Design review: a minibinder against a TIGR02453 family protein

The target is a TIGR02453 family protein from Rhodobacterales, possibly a single domain of it, and the binder has 91 residues.

Target sequence: MSDDGFTKMLDRAQRFYAALAQNNSRDWFEPRKAAWKRDIEAPAKLFADLVAEDLARLTRTPHRPKVFRINRDIRFSKDKSPYKTMLAMLWAPVDPGPSFYFGIEPAATFAGLGWPGFDKDGLARFRALIDRHGDDLTEAMGASGGSLSEIGPDPLKRVPKPYAPEHPHGDLLRRKSFALGGPLPEGWRETGDGLVAALTDRFEALLPVREVLIRDS

Starting binder: SMEERILRAVVRRLAEDNDLDWLDEVADFYEKNRFLRQIISALKRIMRRLNRRRGRRRDDDDDDDDDDYDRDESRGFDRFMRRYRRFFRFD

The two are predicted to dock like this:
């Protein structure tokens, strides 16, 4: 069969999370938890395993899939809604490098490559990479069809030491996170190849950016 | 074929995790695919026989209360995905 079945998982997830967004409470979710596990979480785990196979082939490095829990960490949030309103997945390489991401929201999907947050050593290595390879990085980003996100902590107001204030890539150096993403391929539903192929194609378009990001590893 | 890939992924996951409840859910997900349904049902029977004497845990749902690592990742990732969504919705 050419269809992998995950288009229906996507449709079910979008409907479920739309309803959850309007009813984000434990009392609403608990009676629906079994259906969520059956229709969304279980197939998502299989989907993530299949994508991990493609990523291993494309990058020549195994990636560990993760389907994130539906629960939000609300300890420090003014918004006390207990559940995420999206299905979120991540593929982390076993060798040093950025992770791939896929998310399913009520009215959108997104796919990307990067680091949602850096530890101190990771941030320093990222900045050294920008200093050495920033021209190649920005060129690859421009060719990728992806857009850079402003996720995570706000950027620094100034270019960080030891880099010059007039550094050609000062905007990247000021960042505390890096995430580049793009849409699923135009018309992917009409190809009949399924969601795994569509996501793999999007991730493949990000590989030139990944090459620069791991060049010094 | 994609069916072969699906079956190989199912077998690999069972070897690593041995989650028969998950396997039931995957079988239901592919209920209308006769080939996959039949093979997955056969896999379930085999795994049940192999597990019977060992008393293997079949419940491997995550507990919500004891994984600080998952909790921290979830918060950071949730903020990340909300901002990413904005970019992709306006293109």
């Amino acid at each position: 069969m050419s269809d992998d079945g995950f288009t229906k998982m996507l449709d079910r997830a979008q409907r479920f999370y739309a309803a959850l967004a309007q009813n984000n409470s434990r009392d609403w979710f608990e009676p629906r938890k079994a259906a969520w596990k059956r229709d969304i979480e279980a197939p998502a785990k299989l989907f993530a395993d299949l994508v991990a196979e493609d990523l291993a082939r494309l990058t020549r490095t195994p990636h560990r899939p993760k389907v994130f829990r539906i629960n939000r960490d609300i300890r420090f949030s003014k918004d006390k809604s207990p559940y995420k309103t999206m299905l979120a997945m991540l593929w982390a390489p076993v060798d040093p490098g950025p992770s791939f991401y896929f998310g399913i929201e009520p009215a959108a999907t997104f796919a990307g490559l990067g680091w949602p947050g850096f530890d101190k050593d990771g941030l320093a290595r990222f900045r050294a990479l920008i200093d050495r390879h920033g021209d190649d990085l920005t060129e690859a980003m421009g060719a990728s069809g992806g857009s850079l996100s402003e996720i995570g902590p706000d950027p620094l107001k100034r270019v960080p030491k030891p880099y010059a204030p007039e550094h050609p890539h000062g905007d990247l150096l000021r960042r505390k996170s890096f995430a580049l993403g793009g849409p699923l391929p135009e018309g992917w539903r009409e190809t009949g190849d399924g969601l795994v192929a569509a996501l793999t194609d999007r991730f493949e378009a990000l590989l030139p950016v990944r090459e620069v990001l791991i060049r010094d590893s | 074929s994609m069916e072969e890939r699906i079956l190989r992924a199912v077998v690999r996951r069972l070897a690593e995790d041995n989650d028969l409840d998950w396997l039931d859910e995957v079988a239901d997900f592919y209920e209308k695919n006769r080939f996959l349904r039949q093979i997955i049902s056969a896999l379930k029977r085999i795994m049940r026989r192999l597990n019977r004497r060992r008393g293997r845990r079949r419940d491997d749902d995550d507990d919500d209360d004891d994984d600080d690592y998952d909790r921290d990742e979830s918060r950071g990732f949730d903020r990340f995905m909300r901002r990413y969504r904005r970019f992709f919705r306006f293109d």

The site has two parts at the outset. Binder helices 1 and 2 cover the target's N-terminus and a helical face, where hydrophobic Leu46 and Leu50 lie beside acidic Asp49, Glu53 and Asp54. An acidic binder loop and helix 4 reach a second surface that includes target Phe68, Arg69, Tyr101 and Phe110.

All structures and outcomes here are model predictions, and none comes from an experiment. Each candidate makes replacements in the current lead, initially the starting binder, and is compared with it.

Candidate 1. E3K/D63S/R83P replaces Glu3, which lies against target Met1; loop residue Asp63, whose backbone hydrogen-bonds to target Arg69; and Arg83, which rests on target Ile151. The set yields a binder predicted to be equivalent to the current lead. Lys3 and Ser63 make no lasting contact, while in a shifted pose Pro83 forms a backbone hydrogen bond with target Gly152 and meets Pro153 and Ser177. The old contacts may be minor, or the new ones may offset their loss.

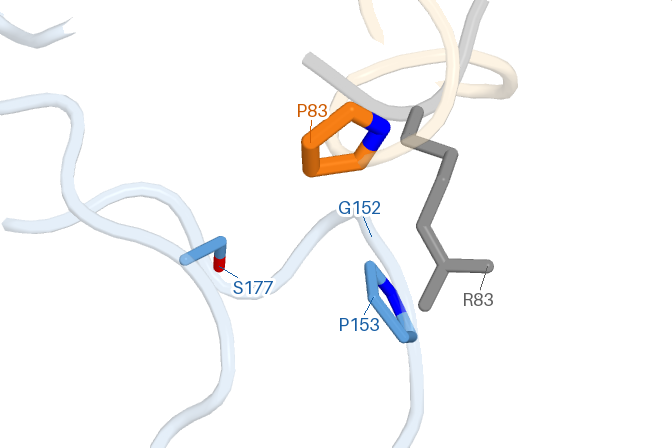
R83P near target Gly152, Pro153 and Ser177, with the old side chain gray, the new one orange and target residues blue. In every panel, a dashed line is a polar contact in that particular model; the text goes by what most predictions agree on, which may be fewer bonds.

Candidate 2. V10K replaces a helix 1 valine that sits against target Leu46. Predicted binding is sharply down, and the candidate has no reliable placement on the target. The likely reason is that a long, charged lysine fits poorly where a compact hydrocarbon covers a leucine, since burying a charge means stripping away its water.

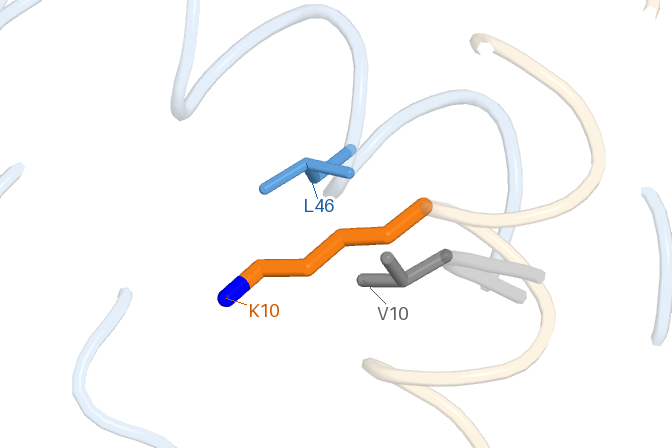
V10K beside target Leu46.

Candidate 3. F88G removes a ring near the binder's C-terminus that lies on target Phe110, Gly181 and Gly182. The modelled grip neither tightens nor loosens. Gly88 holds no persistent contact, and binder Phe90 picks up target Ser147. Either the ring contributes little or the tail rearranges to compensate.

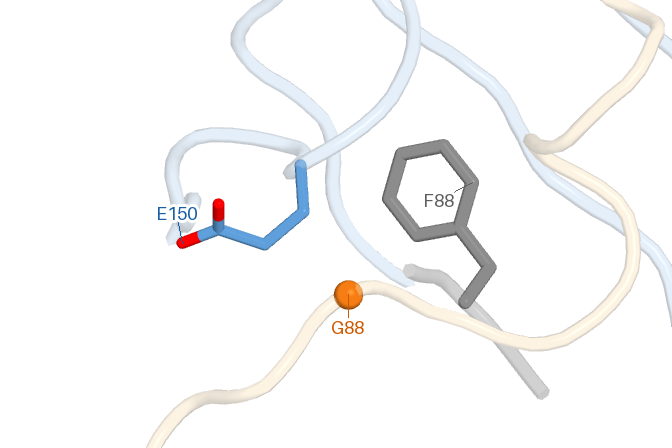
F88G with target Glu150.

Candidate 4. R71Y replaces a helix 4 arginine that presses against the similarly charged target Arg75. Judged against the current lead, the predicted hold is neither firmer nor looser. Tyr71 lies on target Asp73 and Arg75, and binder Phe90 gains target Pro183 while binder Tyr84 loses Ala179. Removing a repulsion ought to help, but this one may be too exposed to water to cost much.

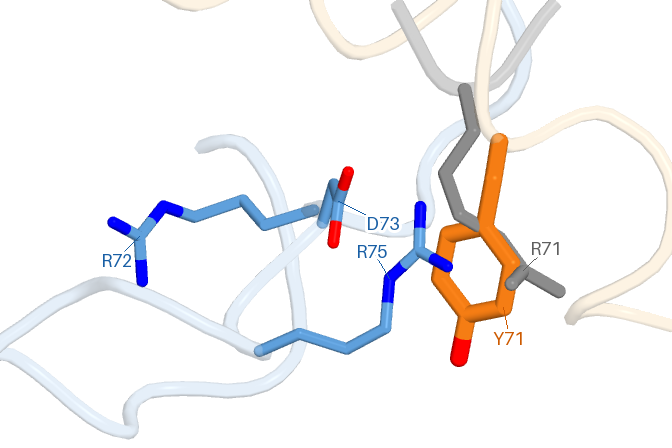
R71Y near target Arg72, Asp73 and Arg75.

Candidate 5. D64E/Y84W/F87E alters Asp64, salt-bridged to target Arg69; Tyr84, on target Phe110, Gly112 and Ala179; and Phe87, on target Leu148 and Ser149. The computed verdict is an equivalent binder. Glu64 drops the bridge, Trp84 settles on target Tyr101, Pro116 and Ala179, and Glu87 meets Ser149 and Ile151. That even an aromatic-to-acid swap is absorbed suggests a loose fit on this surface.

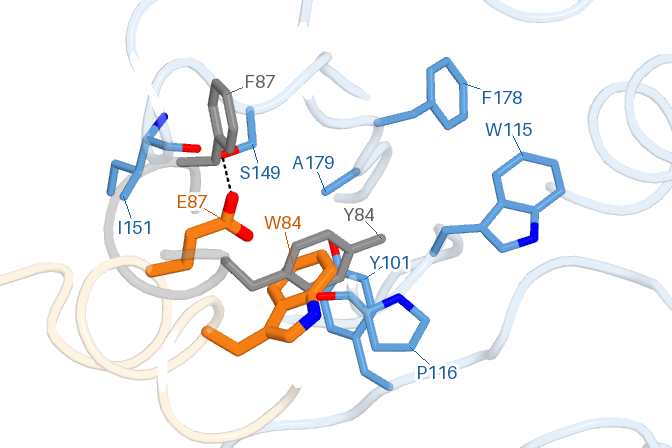
Y84W/F87E among target Tyr101, Trp115, Pro116, Ser149, Ile151, Phe178 and Ala179.

Candidate 6. R13K/E25F/E73D changes Arg13, which touches target Lys45 and pairs with Asp49; Glu25, against target Arg38 and Ala42; and Glu73, which pairs with target Lys66 and touches Phe68. The resulting binder is expected to match the current lead. Lys13 and Asp73 keep their salt bridges, as their conserved charges allow. Phe25 adds target Lys37 to the old contacts, with no evident benefit in this combination.

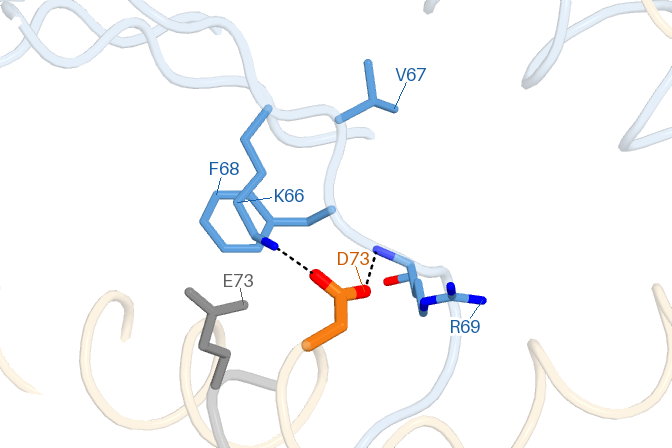
E73D near target Lys66, Val67, Phe68 and Arg69.

Candidate 7. R5W/E25Q/R83N replaces Arg5 in helix 1, which bridges to target Glu53 and Asp54 and both touches Leu50 and hydrogen-bonds to its backbone. It also changes Glu25, by target Arg38 and Ala42, and Arg83, on target Ile151. The prediction is that binding goes down. Trp5 lies on target Met1, Leu50 and Val196 without the polar bonds, Gln25 adds Lys37, and Asn83 hydrogen-bonds to the Pro116 backbone. Binder Tyr30 also loses target Leu46. Since positions 25 and 83 tolerate other changes, losing Arg5 is the likeliest cause, though it is not tested alone.

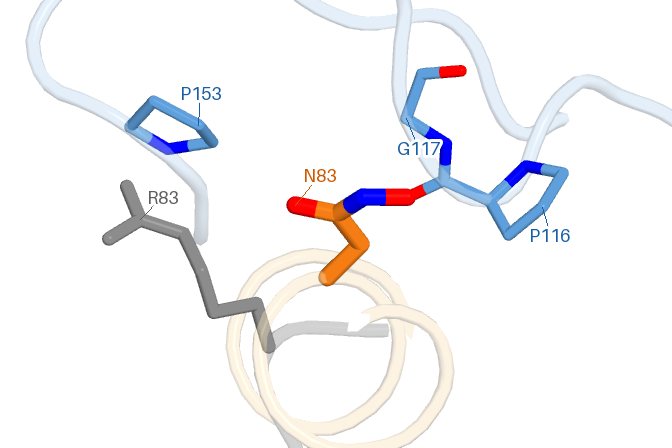
R83N near target Pro116, Gly117 and Pro153.

Candidate 8. D62E/F80M/F88Y changes Asp62, which grazes target Arg69; Phe80, on target Tyr101 and Pro116; and Phe88, on target Phe110, Gly181 and Gly182. The predicted grip stays about the same. Glu62 has no regular partner, Met80 keeps both of the ring's neighbours, and Tyr88 hydrogen-bonds to the target Gly181 backbone. As glycine also serves at 88, that position appears to matter little.

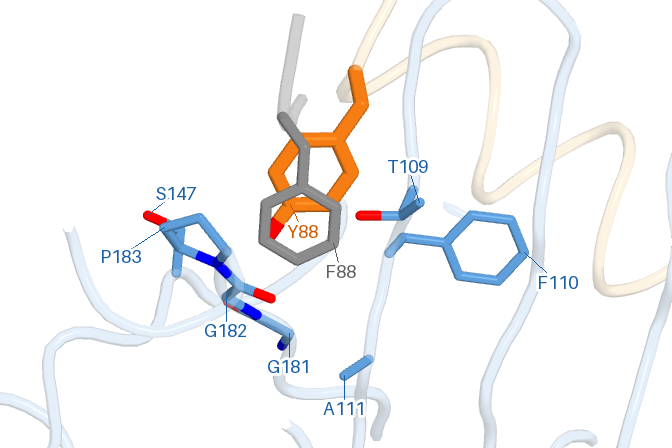
F88Y near target Phe110, Ser147, Gly181, Gly182 and Pro183.

Candidate 9. N33I replaces an asparagine in the loop after helix 2 that only brushes target Met1. Against the current lead, the modelled hold is far looser, and no dependable binding arrangement emerges. So faint a contact does not explain this. Asparagine often caps helices or supports turns that branched isoleucine cannot, so the cause may lie in the binder's own shape.

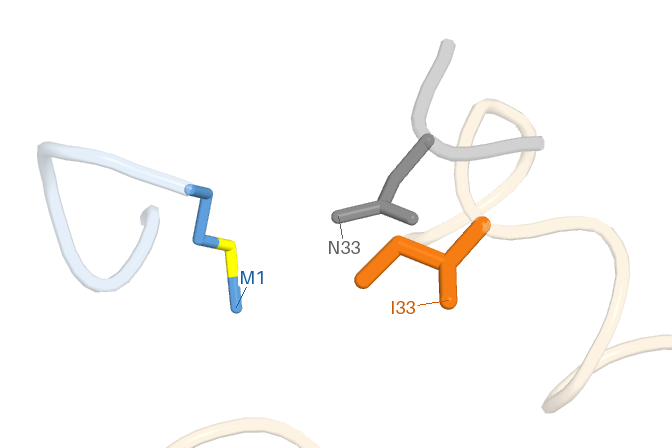
N33I beside target Met1.

Candidate 10. R71Q/F77N/F88L changes Arg71, next to target Arg75; Phe77, on target Phe68 and Ala88; and Phe88, on target Phe110, Gly181 and Gly182. The predicted verdict is a comparable binder. The pose moves, Gln71 disengages, Asn77 keeps only target Phe68, and Leu88 just grazes Phe110. Giving up these rings at no apparent cost again suggests that the second surface supplies little of the hold.

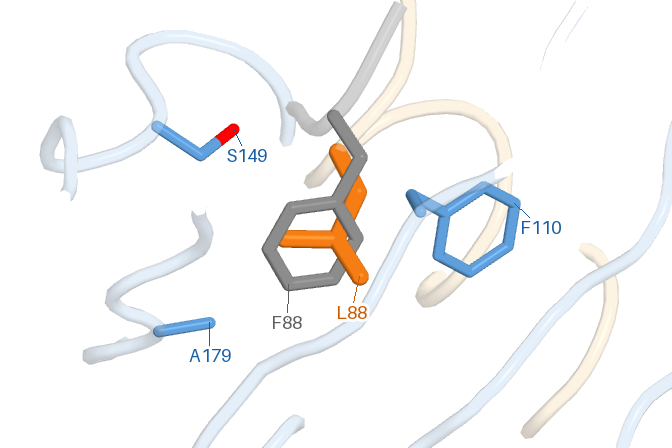
F88L near target Phe110, Ser149 and Ala179.

Candidate 11. V10T/D64Y/E73W replaces Val10, on target Leu46; Asp64, paired with target Arg69; and Glu73, which pairs with target Lys66 and touches Phe68. Together they yield a much looser binder in the prediction. The pose changes, Thr10 scarcely reaches target Leu46, and neither Tyr64 nor Trp73 finds a stable partner. Binder Phe87 and Phe88 lose contacts too. A polar group beside target Leu46 would be a cause consistent with V10K, but the lost salt bridges may share the blame.

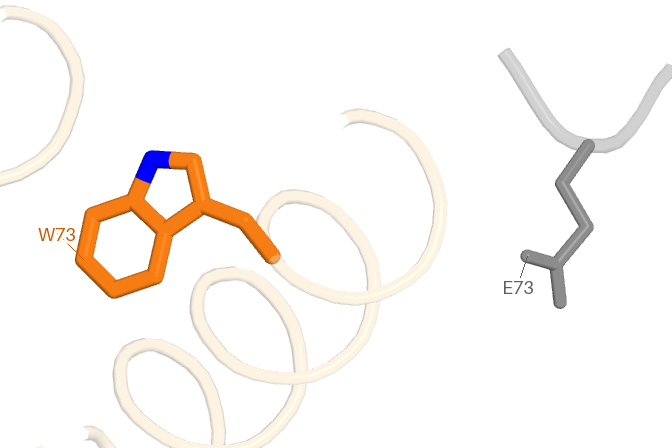
E73W, with no target residue close enough to draw.

Candidate 12. A9G removes the helix 1 methyl group that rests on target Leu50. The computed call is that binding falls steeply. Gly9 only skims target Leu46 and Leu50, the binder shifts, and its Tyr30 leaves Leu46. Binder Arg83 gains bonds to target Gly152 and Asp154, which evidently do not compensate. Glycine probably both leaves a gap in the hydrophobic contact and destabilizes the helix.

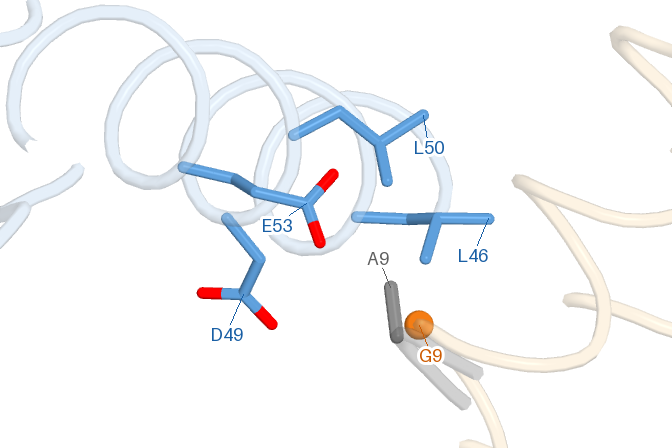
A9G near target Leu46, Asp49, Leu50 and Glu53.

Candidate 13. V26I adds one carbon to a helix 2 valine that hardly reaches target Leu46. The predicted grip tightens, and this candidate becomes the current lead. Ile26 sits against both target Ala42 and Leu46, although binder Tyr84 loses target Phe110. The longer side chain probably fills spare room on the hydrophobic face while keeping valine's branched, nonpolar character.

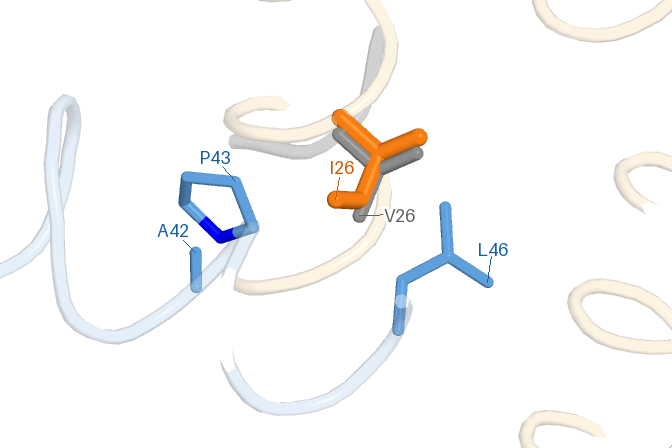
V26I near target Ala42, Pro43 and Leu46.

Candidate 14. E25A/F35L/I40L, made on the V26I lead, changes Glu25, by target Arg38 and Ala42, and helix 3 residues Phe35 and Ile40, neither in regular contact with the target. The modelled hold is firmer than the current lead's, so all three replacements are carried forward. In an adjusted pose, Ala25 touches only target Arg38, the leucines stay off the interface, and binder Arg13 comes near the like charge of target Lys45. These contacts do not account for the gain. Alanine and leucine both favor helices and may steady the binder, but no single replacement can be credited.

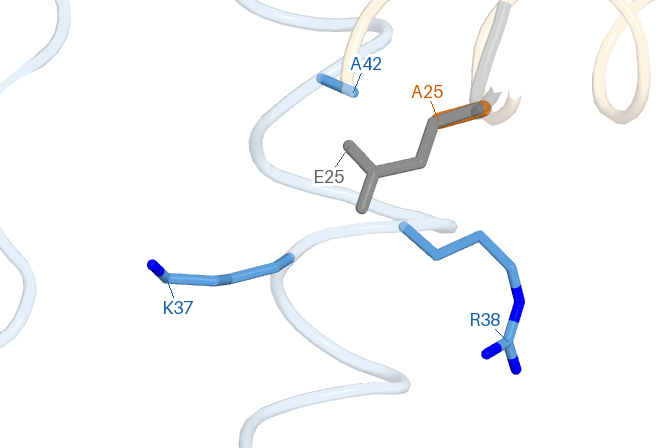
E25A near target Lys37, Arg38 and Ala42.

Candidate 15. E3D/E16R/R37Q shortens Glu3, which in the current lead touches target Met1 and hydrogen-bonds to its backbone, and changes Glu16 and Arg37, which have no steady partners on the target. The verdict from the model is an equivalent binder. The pose shifts, and none of the new residues engages the target. The bond to Met1 seems dispensable, perhaps because chain ends tend to be mobile.

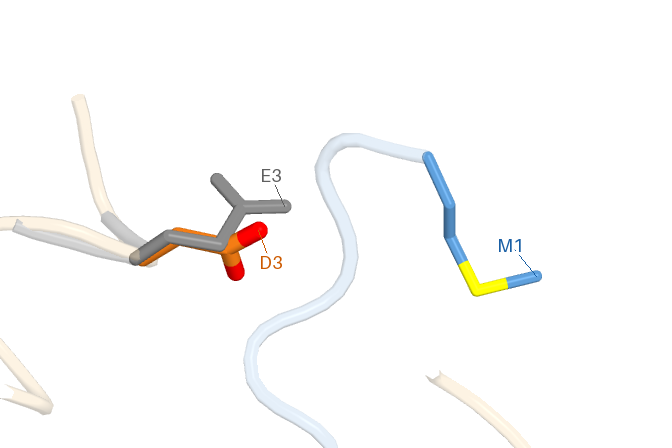
E3D beside target Met1.

Candidate 16. E3D/V11A/L50F again shortens Glu3, bonded to target Met1, and changes the binder's Val11 and Leu50, both off the interface. This yields a binder predicted to be on a par with the current lead. The new residues make no sustained target contact, and as the pose moves, binder Arg5 settles against target Leu50. Position 11 probably tolerates change because, unlike 9 and 10, it does not engage the target's leucines.

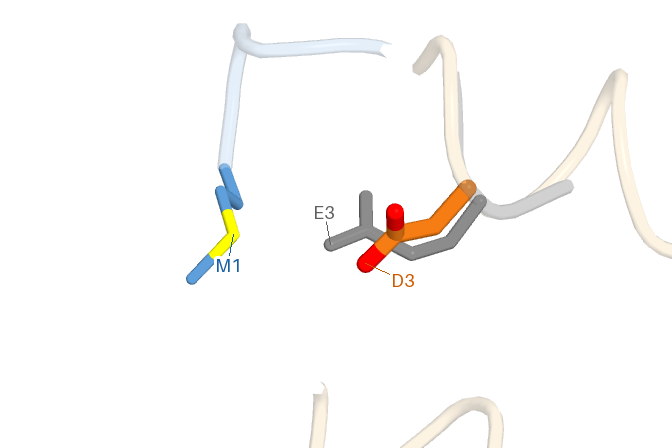
E3D with target Met1.

Candidate 17. D28F/E73R/R86F replaces Asp28 in helix 2, close to the like charge of target Asp39, along with Glu73 and Arg86 in helix 4, neither of which holds a target contact in the current lead. Expected binding is down by a wide margin, and the complex has no trustworthy arrangement. The old contacts offer no explanation. Exchanging charged residues for aromatic ones while reversing another charge may disturb the binder's fold, but the replacements cannot be separated.

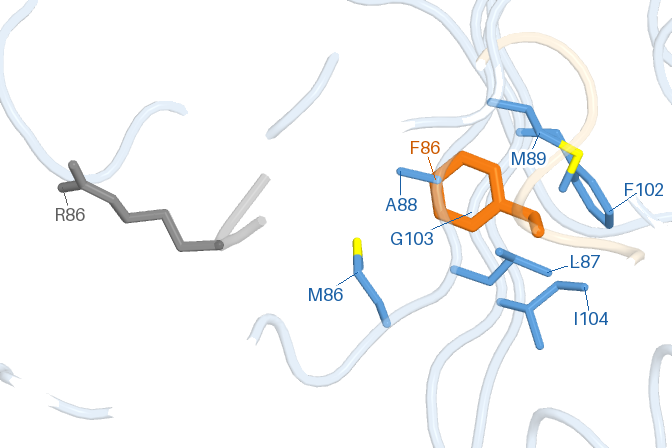
R86F near target Met86, Leu87, Ala88, Met89, Phe102, Gly103 and Ile104.

Candidate 18. R53E reverses the charge of the binder's Arg53, a helix 3 residue with no lasting target contact. The computed grip is essentially unchanged. The new glutamate also stays clear of the target, which probably explains the indifference to its charge.

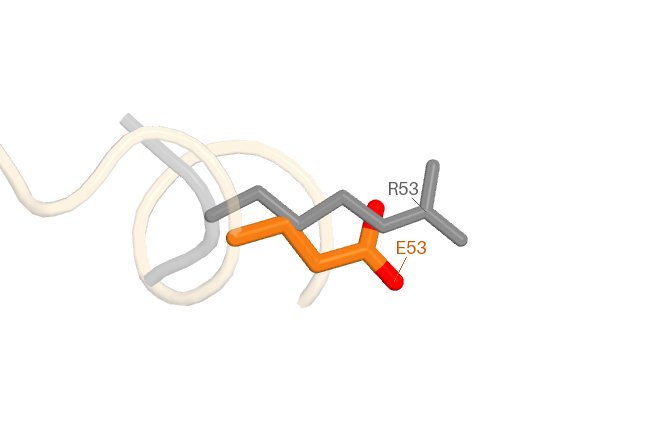
R53E, with no target residue within drawing range.

The best design overall is candidate 14, which carries E25A/V26I/F35L/I40L. It is predicted to bind better than the starting binder, and its modelled interface is a confident one.

Final binder: SMEERILRAVVRRLAEDNDLDWLDAIADFYEKNRLLRQILSALKRIMRRLNRRRGRRRDDDDDDDDDDYDRDESRGFDRFMRRYRRFFRFD

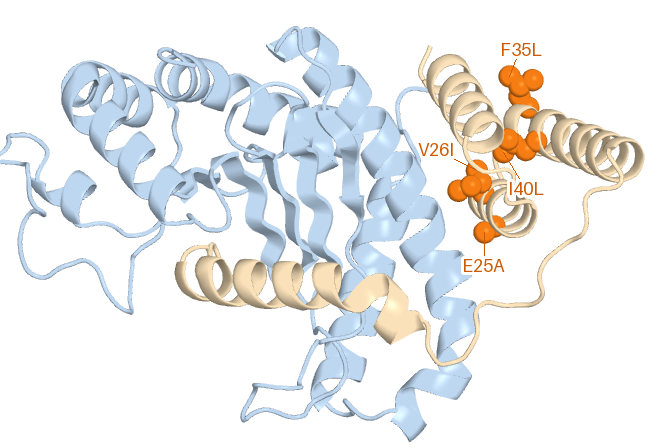
The whole final complex, with the target pale blue, the binder pale orange and side chains that differ from the start as orange spheres.

The predictions favor a binder that covers the target's helical face with helices 1 and 2. The acidic loop and helix 4 have no steady contacts in the final interface, and replacements there show no predicted gain.

At the centre, the models favor close nonpolar packing: binder Ala9 on target Leu50, Val10 on Leu46, and Ile26 on Ala42 and Leu46. Binder Trp22, Phe29 and Tyr30 surround this patch with aromatic packing and hydrogen bonds involving backbone groups, and Phe29 reaches target Phe6, Met9 and Pro43. Those aromatics are never varied, so their importance is inferred from contacts alone.

Along the acidic edge, the predictions favor positive side chains: binder Arg5 for target Glu53 and Asp54, Arg12 for Glu53, and arginine or lysine at 13 for Asp49. Ala25, Leu35 and Leu40 are supported only as a set.

The clearest replacements to avoid, each sharply lowering predicted binding on its own, are glycine at 9, lysine at 10 and isoleucine at 33. Threonine at 10, tryptophan at 5 and the D28F/E73R/R86F set are also disfavored, on the less certain evidence of combined replacements.